User: The target is the molecular chaperone DnaJ from an unclassified Thalassotalea, possibly just one domain: MNKYRLVLVTFSLFTALSANAKTSIGYDSVESALTALKSKQGAQFSQQGGWTIVAEQEDGDYVLWSFTPTEHDAHPAAVKRKIVEKDKQIHIEMTALCQASKSQCDALIEEFKLLNDKIRQSMSQQ

The starting nanobody is: QVQLQESGGGLVQAGGSLRLSCAASGNTLGLYLIGWYRQAPGKEREFVAAITSGGLTNYADSVKGRFTISRDNAKNTVYLQMNSLKPEDTAVYYCASLLFSYWGQGTQVTVSS

Backbone model:
């Protein structure tokens, strides 16, 4: 009568965890985001003031990407804004990846927050 | 690069009507959220009306019931129908792509008493 069962399954499955961390924009880097969008069907590209602007859709919602030009203090950075129309209101869900210094990145994010506030005010019923 | 061009301004008597157009050229990325703003001499620019690609609209209180914003996606154009015009509506009117923060060059509307 054997009362001991030796089941030793050791997986040293220490995989590289870095590649699967979803950044706030869903890509590992600003460059990888831009590369992926360039190959995406339905993504529409434009230049505005030296910025690269990309429009696409996610789950039927309009998505707008803003990529810094090379000379921008926060370069490289990508700001993703998802525009959701719900209950006769507009909602802006913003995420960003910024690969510059903390102070330069903070300034960029604050600039977009102020822009988004002005947009919300324009769509306010008040 | 996207460009916005306003048209349809002019001189009109009080009580009259005008229709402004905001046409986009280049690609149409900037047309998702279009706003009309106006600036009278010596005053700050003020909001007039806005429209989304889905047709959601908003108006300044001073123009509600008199102005109507609309869009024709096939023509890449947003319109501002201005009825019951008053001398205080006299201004340069600008259309703007709000998500990208860029503007047309403006069209003059002058309402005489």

How does it sit?

Model: All structures and binding effects here are model predictions, not experimental findings. Numbering is sequential along each chain, without an antibody scheme.

The binder's CDR1 and CDR3 lie on target strands, with Leu29, Tyr32, Leu99 and Phe100 covering a patch around the target's Ile53, Tyr62, Leu64 and Ile83. Binder Leu33, CDR2 and framework residues meet a target helix carrying Ile119, Ser122 and Met123.

User: What does Ser101→Glu do in the first round?

Model: It scores level with the start, which remains the working design. Serine only grazes target Leu115, while glutamate packs against it and forms a salt bridge with target Lys118. Two hydrogen bonds to target Ser124 and Gln125 disappear, perhaps offsetting that gain.

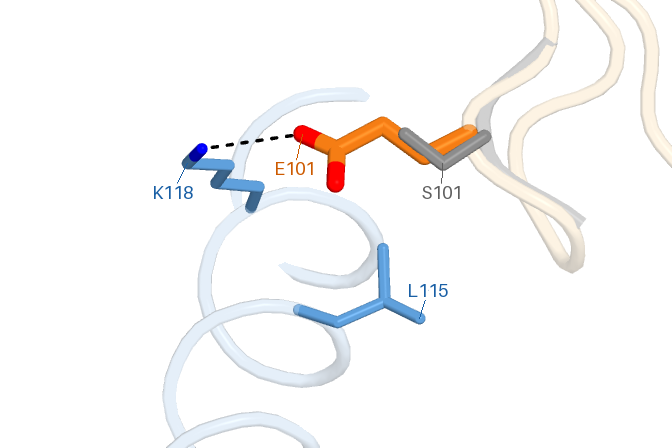
Ser101→Glu near target Leu115 and Lys118, with the old side chain gray, the new one orange and target residues blue. Here and below, any dashes link polar atoms that lie close in one sampled model; the text follows the consensus of the predictions, so the two can differ.

User: What about Tyr32→Phe, Leu99→Ile and Phe100→Asp together?

Model: They are predicted to diminish binding and are dropped. Phe32 lacks the hydroxyl that bonded to target Glu85. Asp100 makes new hydrogen bonds but leaves target Ile53 and puts a charge beside hydrophobic Leu64. Either change could outweigh Ile99's added contact with target Ile83 and Ile119.

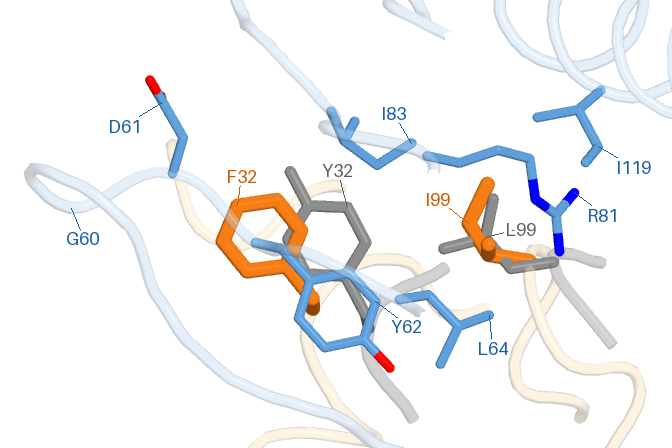
Leu99→Ile and Tyr32→Phe with target Tyr62, Leu64, Ile83 and Ile119.

User: And Leu33→Gly, Ser53→Ile and Leu99→Trp?

Model: The trio scores about the same, so the start stays. Gly33 gives up packing on target Ile119 and Met123, while the large Trp99 reaches target Ile90, Ile92 and Ile119, and binder Ile53 meets target Tyr62. Gains and losses may cancel.

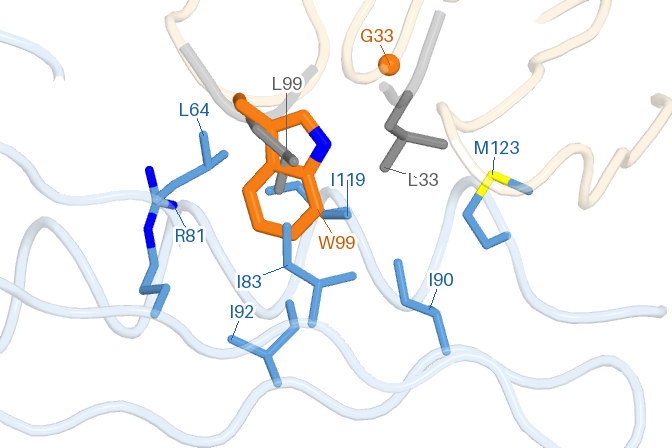
Leu99→Trp and Leu33→Gly with target Ile90, Ile92, Ile119 and Met123.

User: How does Phe100→Ile fare alone?

Model: It is predicted to boost binding and enters the working design. The phenylalanine lay against target Ile53 and Leu64, whereas isoleucine rests on target Gln48. Several hydrogen bonds vanish elsewhere, so the contacts do not explain the gain.

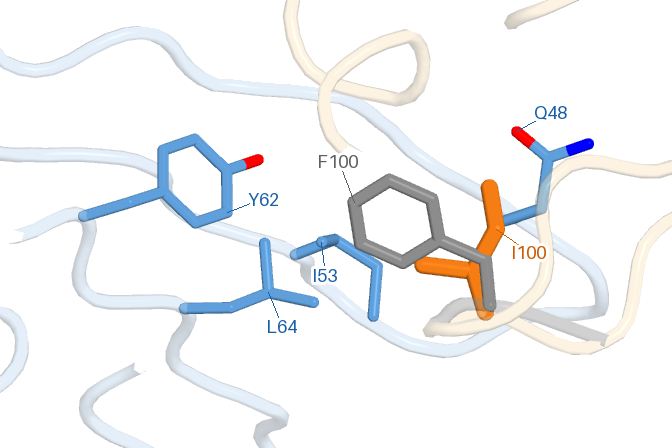
Phe100→Ile among target Gln48, Ile53, Tyr62 and Leu64.

User: Next is Asn27→Phe.

Model: This scores below the working design and is discarded. Asparagine hydrogen-bonded to the backbone of target Phe45 and touched Ser46. The ring cannot make that bond and lies on target Gln48 instead, while binder Val2 loses its backbone bond there. This strand seems to suit a small polar partner.

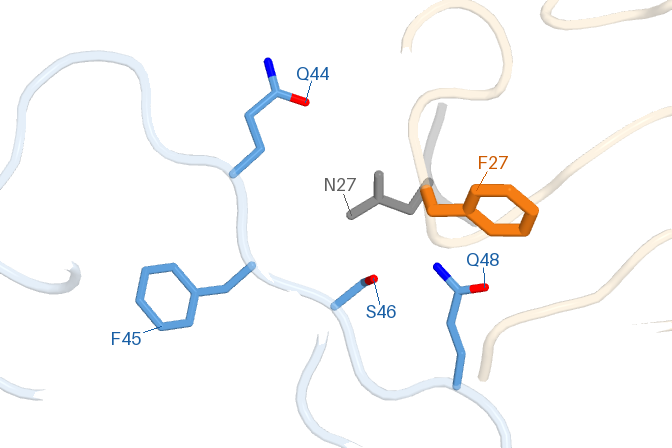
Asn27→Phe beside target Gln44, Phe45, Ser46 and Gln48.

User: What happens with Gly30→Leu and Leu33→Ile?

Model: The pair scores above the working design, and both are carried forward. Glycine had no lasting contact, but Leu30 lies against target Ser46 and Ile53. Ile33 keeps the contact with target Met123, and binder Tyr37 regains a hydrogen bond to target Ser122. Covering more hydrophobic surface plausibly helps, though neither substitution is tested alone.

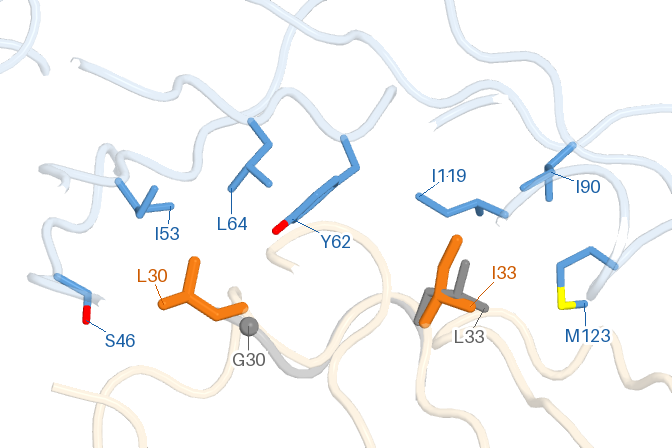
Leu33→Ile and Gly30→Leu with target Ser46, Ile53 and Met123.

User: And Leu99→Val?

Model: Predicted binding is about unchanged, and leucine stays. The shorter valine lets go of target Tyr62 but retains Leu64, Ile83 and the backbone bond to Arg81, which apparently suffices.

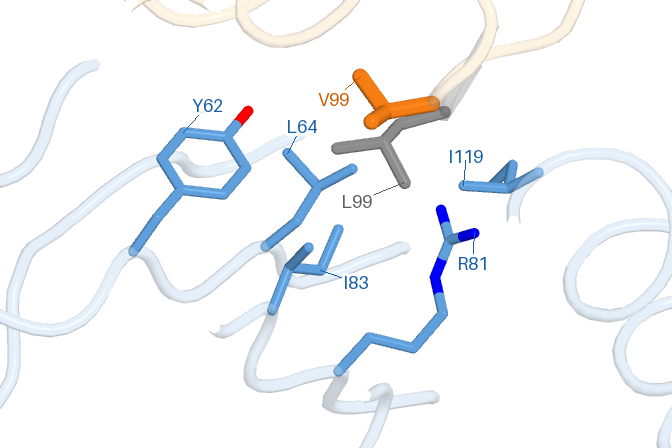
Leu99→Val near target Tyr62, Leu64, Arg81 and Ile83.

User: What about Gly54→Met, Leu98→Arg and Tyr102→Ile?

Model: They score level with the working design and are not kept. All three original residues only brush the target. Met54 now packs on target Glu85 and Arg98 on target Lys118 and Ile119, while Ile102 stays marginal. Placing arginine near a like-charged lysine may offset the extra packing.

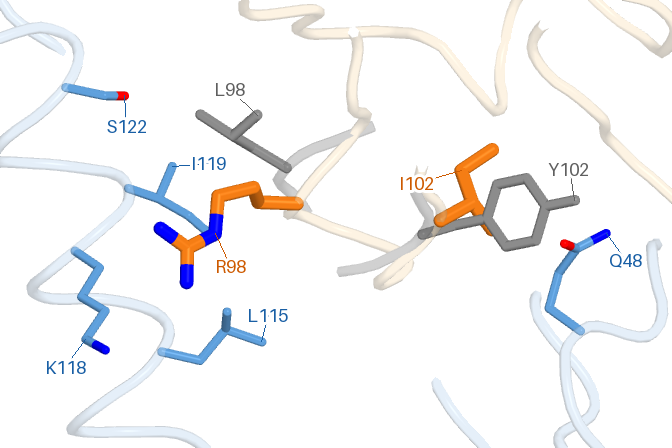
Leu98→Arg and Tyr102→Ile with target Gln48, Lys118 and Ile119.

User: Does Ser101→Asp matter?

Model: It leaves predicted binding much as it was, so serine remains. Aspartate sits closer against target Leu115, without the salt bridge that the longer glutamate made. Neither acid seems to offer an advantage here.

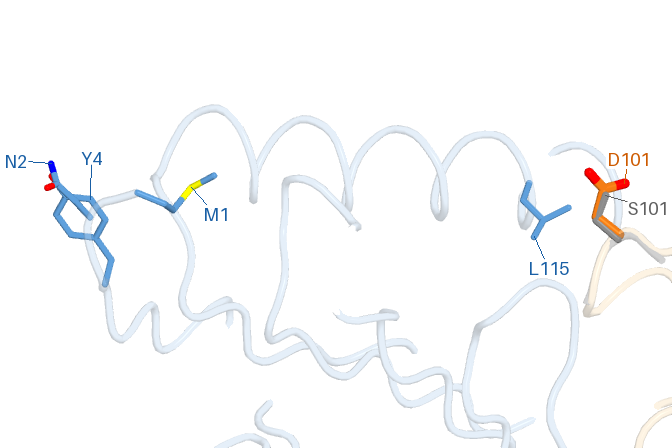
Ser101→Asp with target Leu115, Met1, Asn2 and Tyr4.

User: How about Ile34→Val?

Model: It scores about even and is not adopted in this round. Neither side chain steadily touches the target, so removing one methyl group probably matters little to the interface.

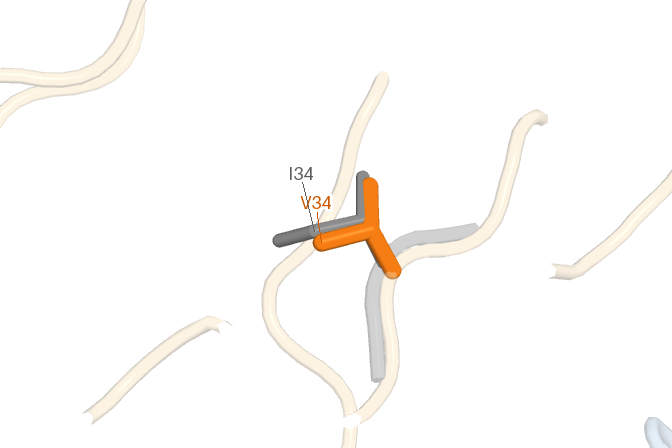
Ile34→Val, with no target residue close enough to draw.

User: And Ile100→Thr?

Model: That is predicted to diminish binding, so isoleucine stays. In the working design it packs on target Gln48 and Ile53, whereas the smaller, polar threonine only skims Ile53 and Leu64. Binder Leu30 also loses target Ile53. The spot seems to favor a nonpolar side chain, with shape mattering too, given the result against phenylalanine.

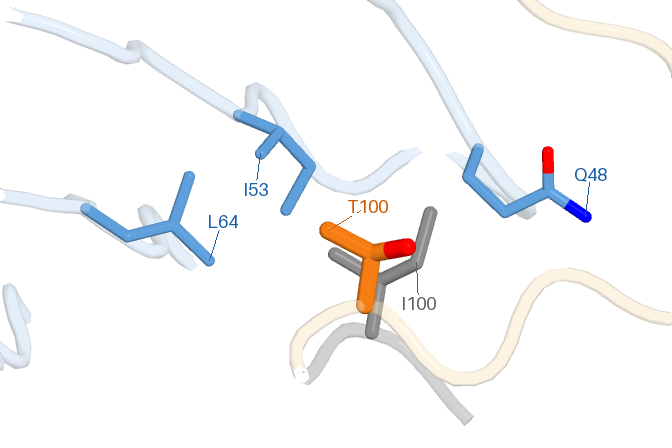
Ile100→Thr near target Gln48, Ile53 and Leu64.

User: What comes of Leu29→His, Ala50→Thr and Tyr102→Thr?

Model: The set ties, roughly, with the working design and is left behind. His29 keeps target Gln44 and the backbone bond to Tyr62 but loses Ala55. Thr50 and Thr102 turn glancing contacts into hydrogen bonds with target Ser122 and Gln48, respectively. Such bonds may gain little because they replace bonds to water.

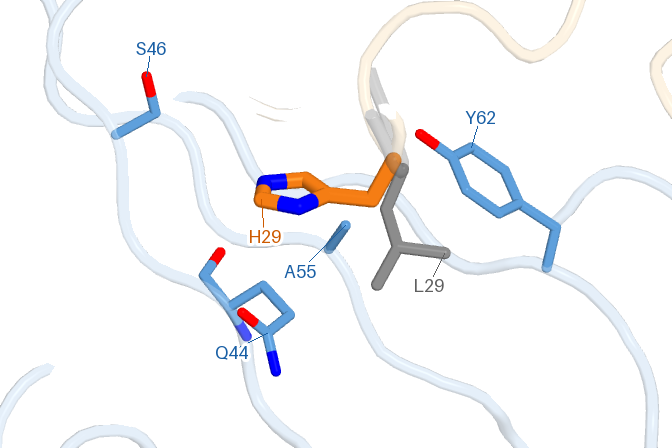
Leu29→His beside target Gln44, Ser46, Ala55 and Tyr62.

User: And Tyr59→Gln?

Model: The predicted effect is neutral, and tyrosine is retained. It only grazes target Gln125, and glutamine makes no stable contact, so there seems little to lose.

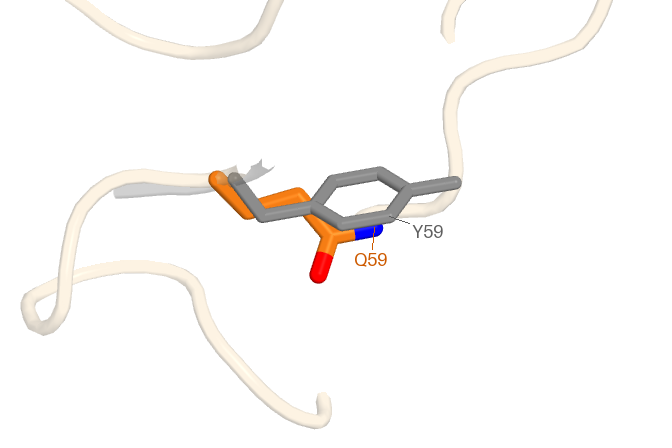
Tyr59→Gln, with no target residue near enough to show.

User: What do Leu29→Phe, Leu31→Thr and Ile34→Val do?

Model: Together they are predicted to boost binding, and all three join the working design. Phe29 keeps leucine's contacts with target Gln44, Ala55 and Tyr62 and adds Phe45 and Ser46. Binder Gln1 and Asn27 gain hydrogen bonds to target Ser46. Positions 31 and 34 make no steady contact, and Val34 alone was neutral. A broad ring lying across the strands is thus the likeliest cause, though Thr31 may contribute indirectly.

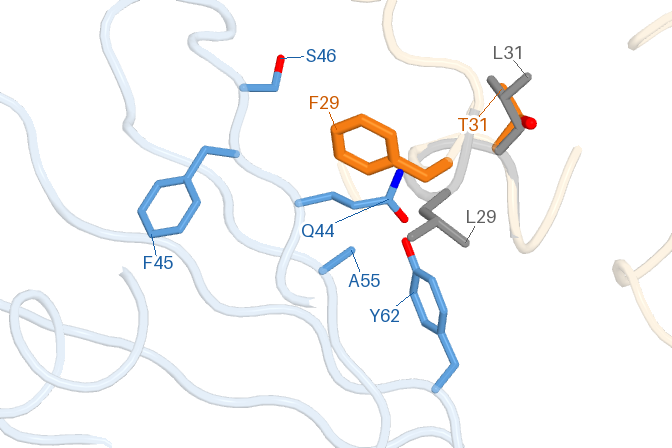
Leu29→Phe and Leu31→Thr with target Gln44, Phe45, Ser46, Ala55 and Tyr62.

User: How does Leu99→Phe compare?

Model: It scores below the working design, which keeps leucine. The ring reaches target Ile92 and Ile119 but leaves Tyr62 and Leu64. Size alone is a poor explanation, since tryptophan was tolerated alongside other substitutions. Losing Leu64 may matter, as both valine and tryptophan kept it.

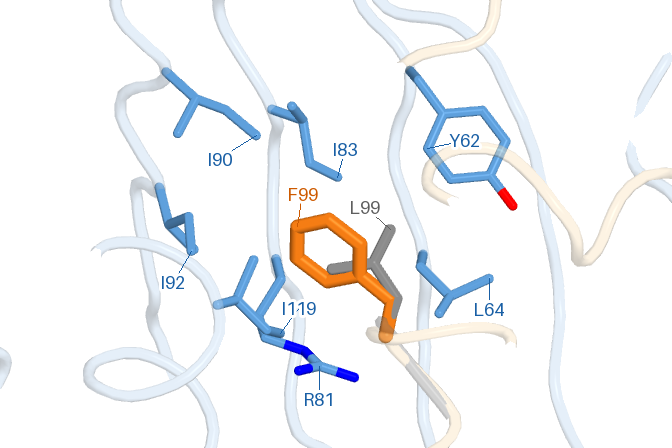
Leu99→Phe among target Tyr62, Leu64, Ile83, Ile92 and Ile119.

User: And Gly54→Leu, Leu56→Pro and Leu99→Thr?

Model: They are predicted to diminish binding sharply and are rejected. Leu54 gains packing on target Glu85, but Pro56 loses leucine's hold on target Lys88, Gln89 and Met123. Thr99 trades target Tyr62, Leu64 and Ile83 for Ile53. The binder shifts, and hydrogen bonds to target Ser46 and Gln48 break. Weakening two hydrophobic anchors could explain this, but the blame cannot be divided.

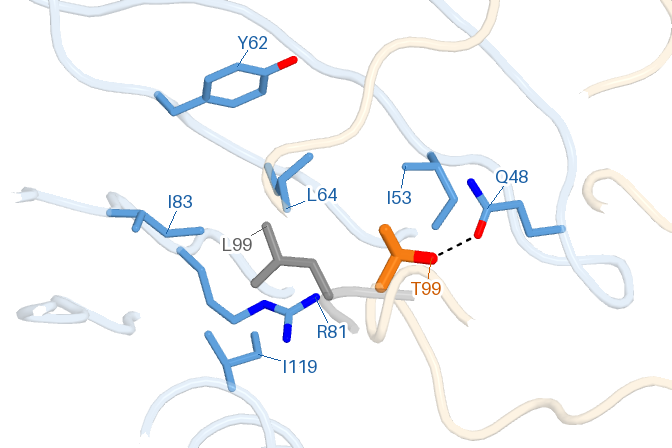
Leu99→Thr with target Ile53, Tyr62, Leu64 and Ile83.

User: Which design comes out best overall?

Model: It is the one combining Leu29→Phe, Gly30→Leu, Leu31→Thr, Leu33→Ile, Ile34→Val and Phe100→Ile. It scores far above the start, with a confidently predicted interface.

Its sequence is: QVQLQESGGGLVQAGGSLRLSCAASGNTFLTYIVGWYRQAPGKEREFVAAITSGGLTNYADSVKGRFTISRDNAKNTVYLQMNSLKPEDTAVYYCASLLISYWGQGTQVTVSS

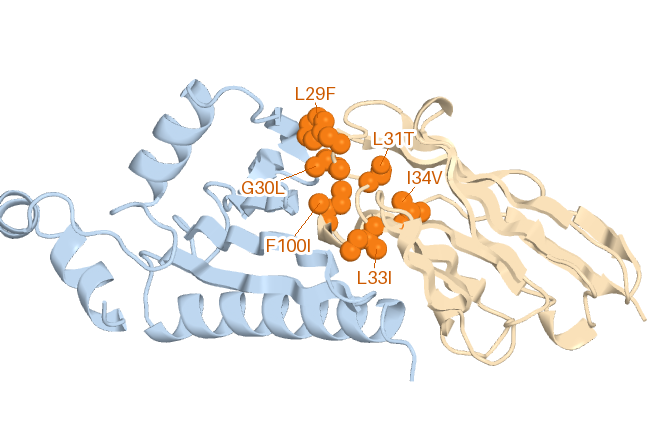
The whole final complex, with the target pale blue, the binder pale orange and side chains that differ from the start as orange spheres.

User: So what does this target want from a binder?

Model: The predictions favor nonpolar side chains fitted to its strands: an aromatic ring at binder position 29 over target Gln44 to Ser46 and Ala55, leucine at 30 on target Ile53, isoleucine at 100 by target Gln48, and leucine or valine at 99 on target Leu64 and Ile83. Binder Ile33 and Leu56 cover target Met123, though neither is tested alone.

Polar partners surround that packing. Binder Asn27 bonds to target Ser46, Tyr32 and Thr52 to target Glu85, and Tyr37 and Asn58 to target Ser122.

The predictions disfavor phenylalanine at 27 or 99 and threonine at 100. Less certainly, they disfavor the combinations that put aspartate at 100, or proline at 56 with threonine at 99. Added contacts at the rim, even a salt bridge from position 101, bring no clear predicted gain.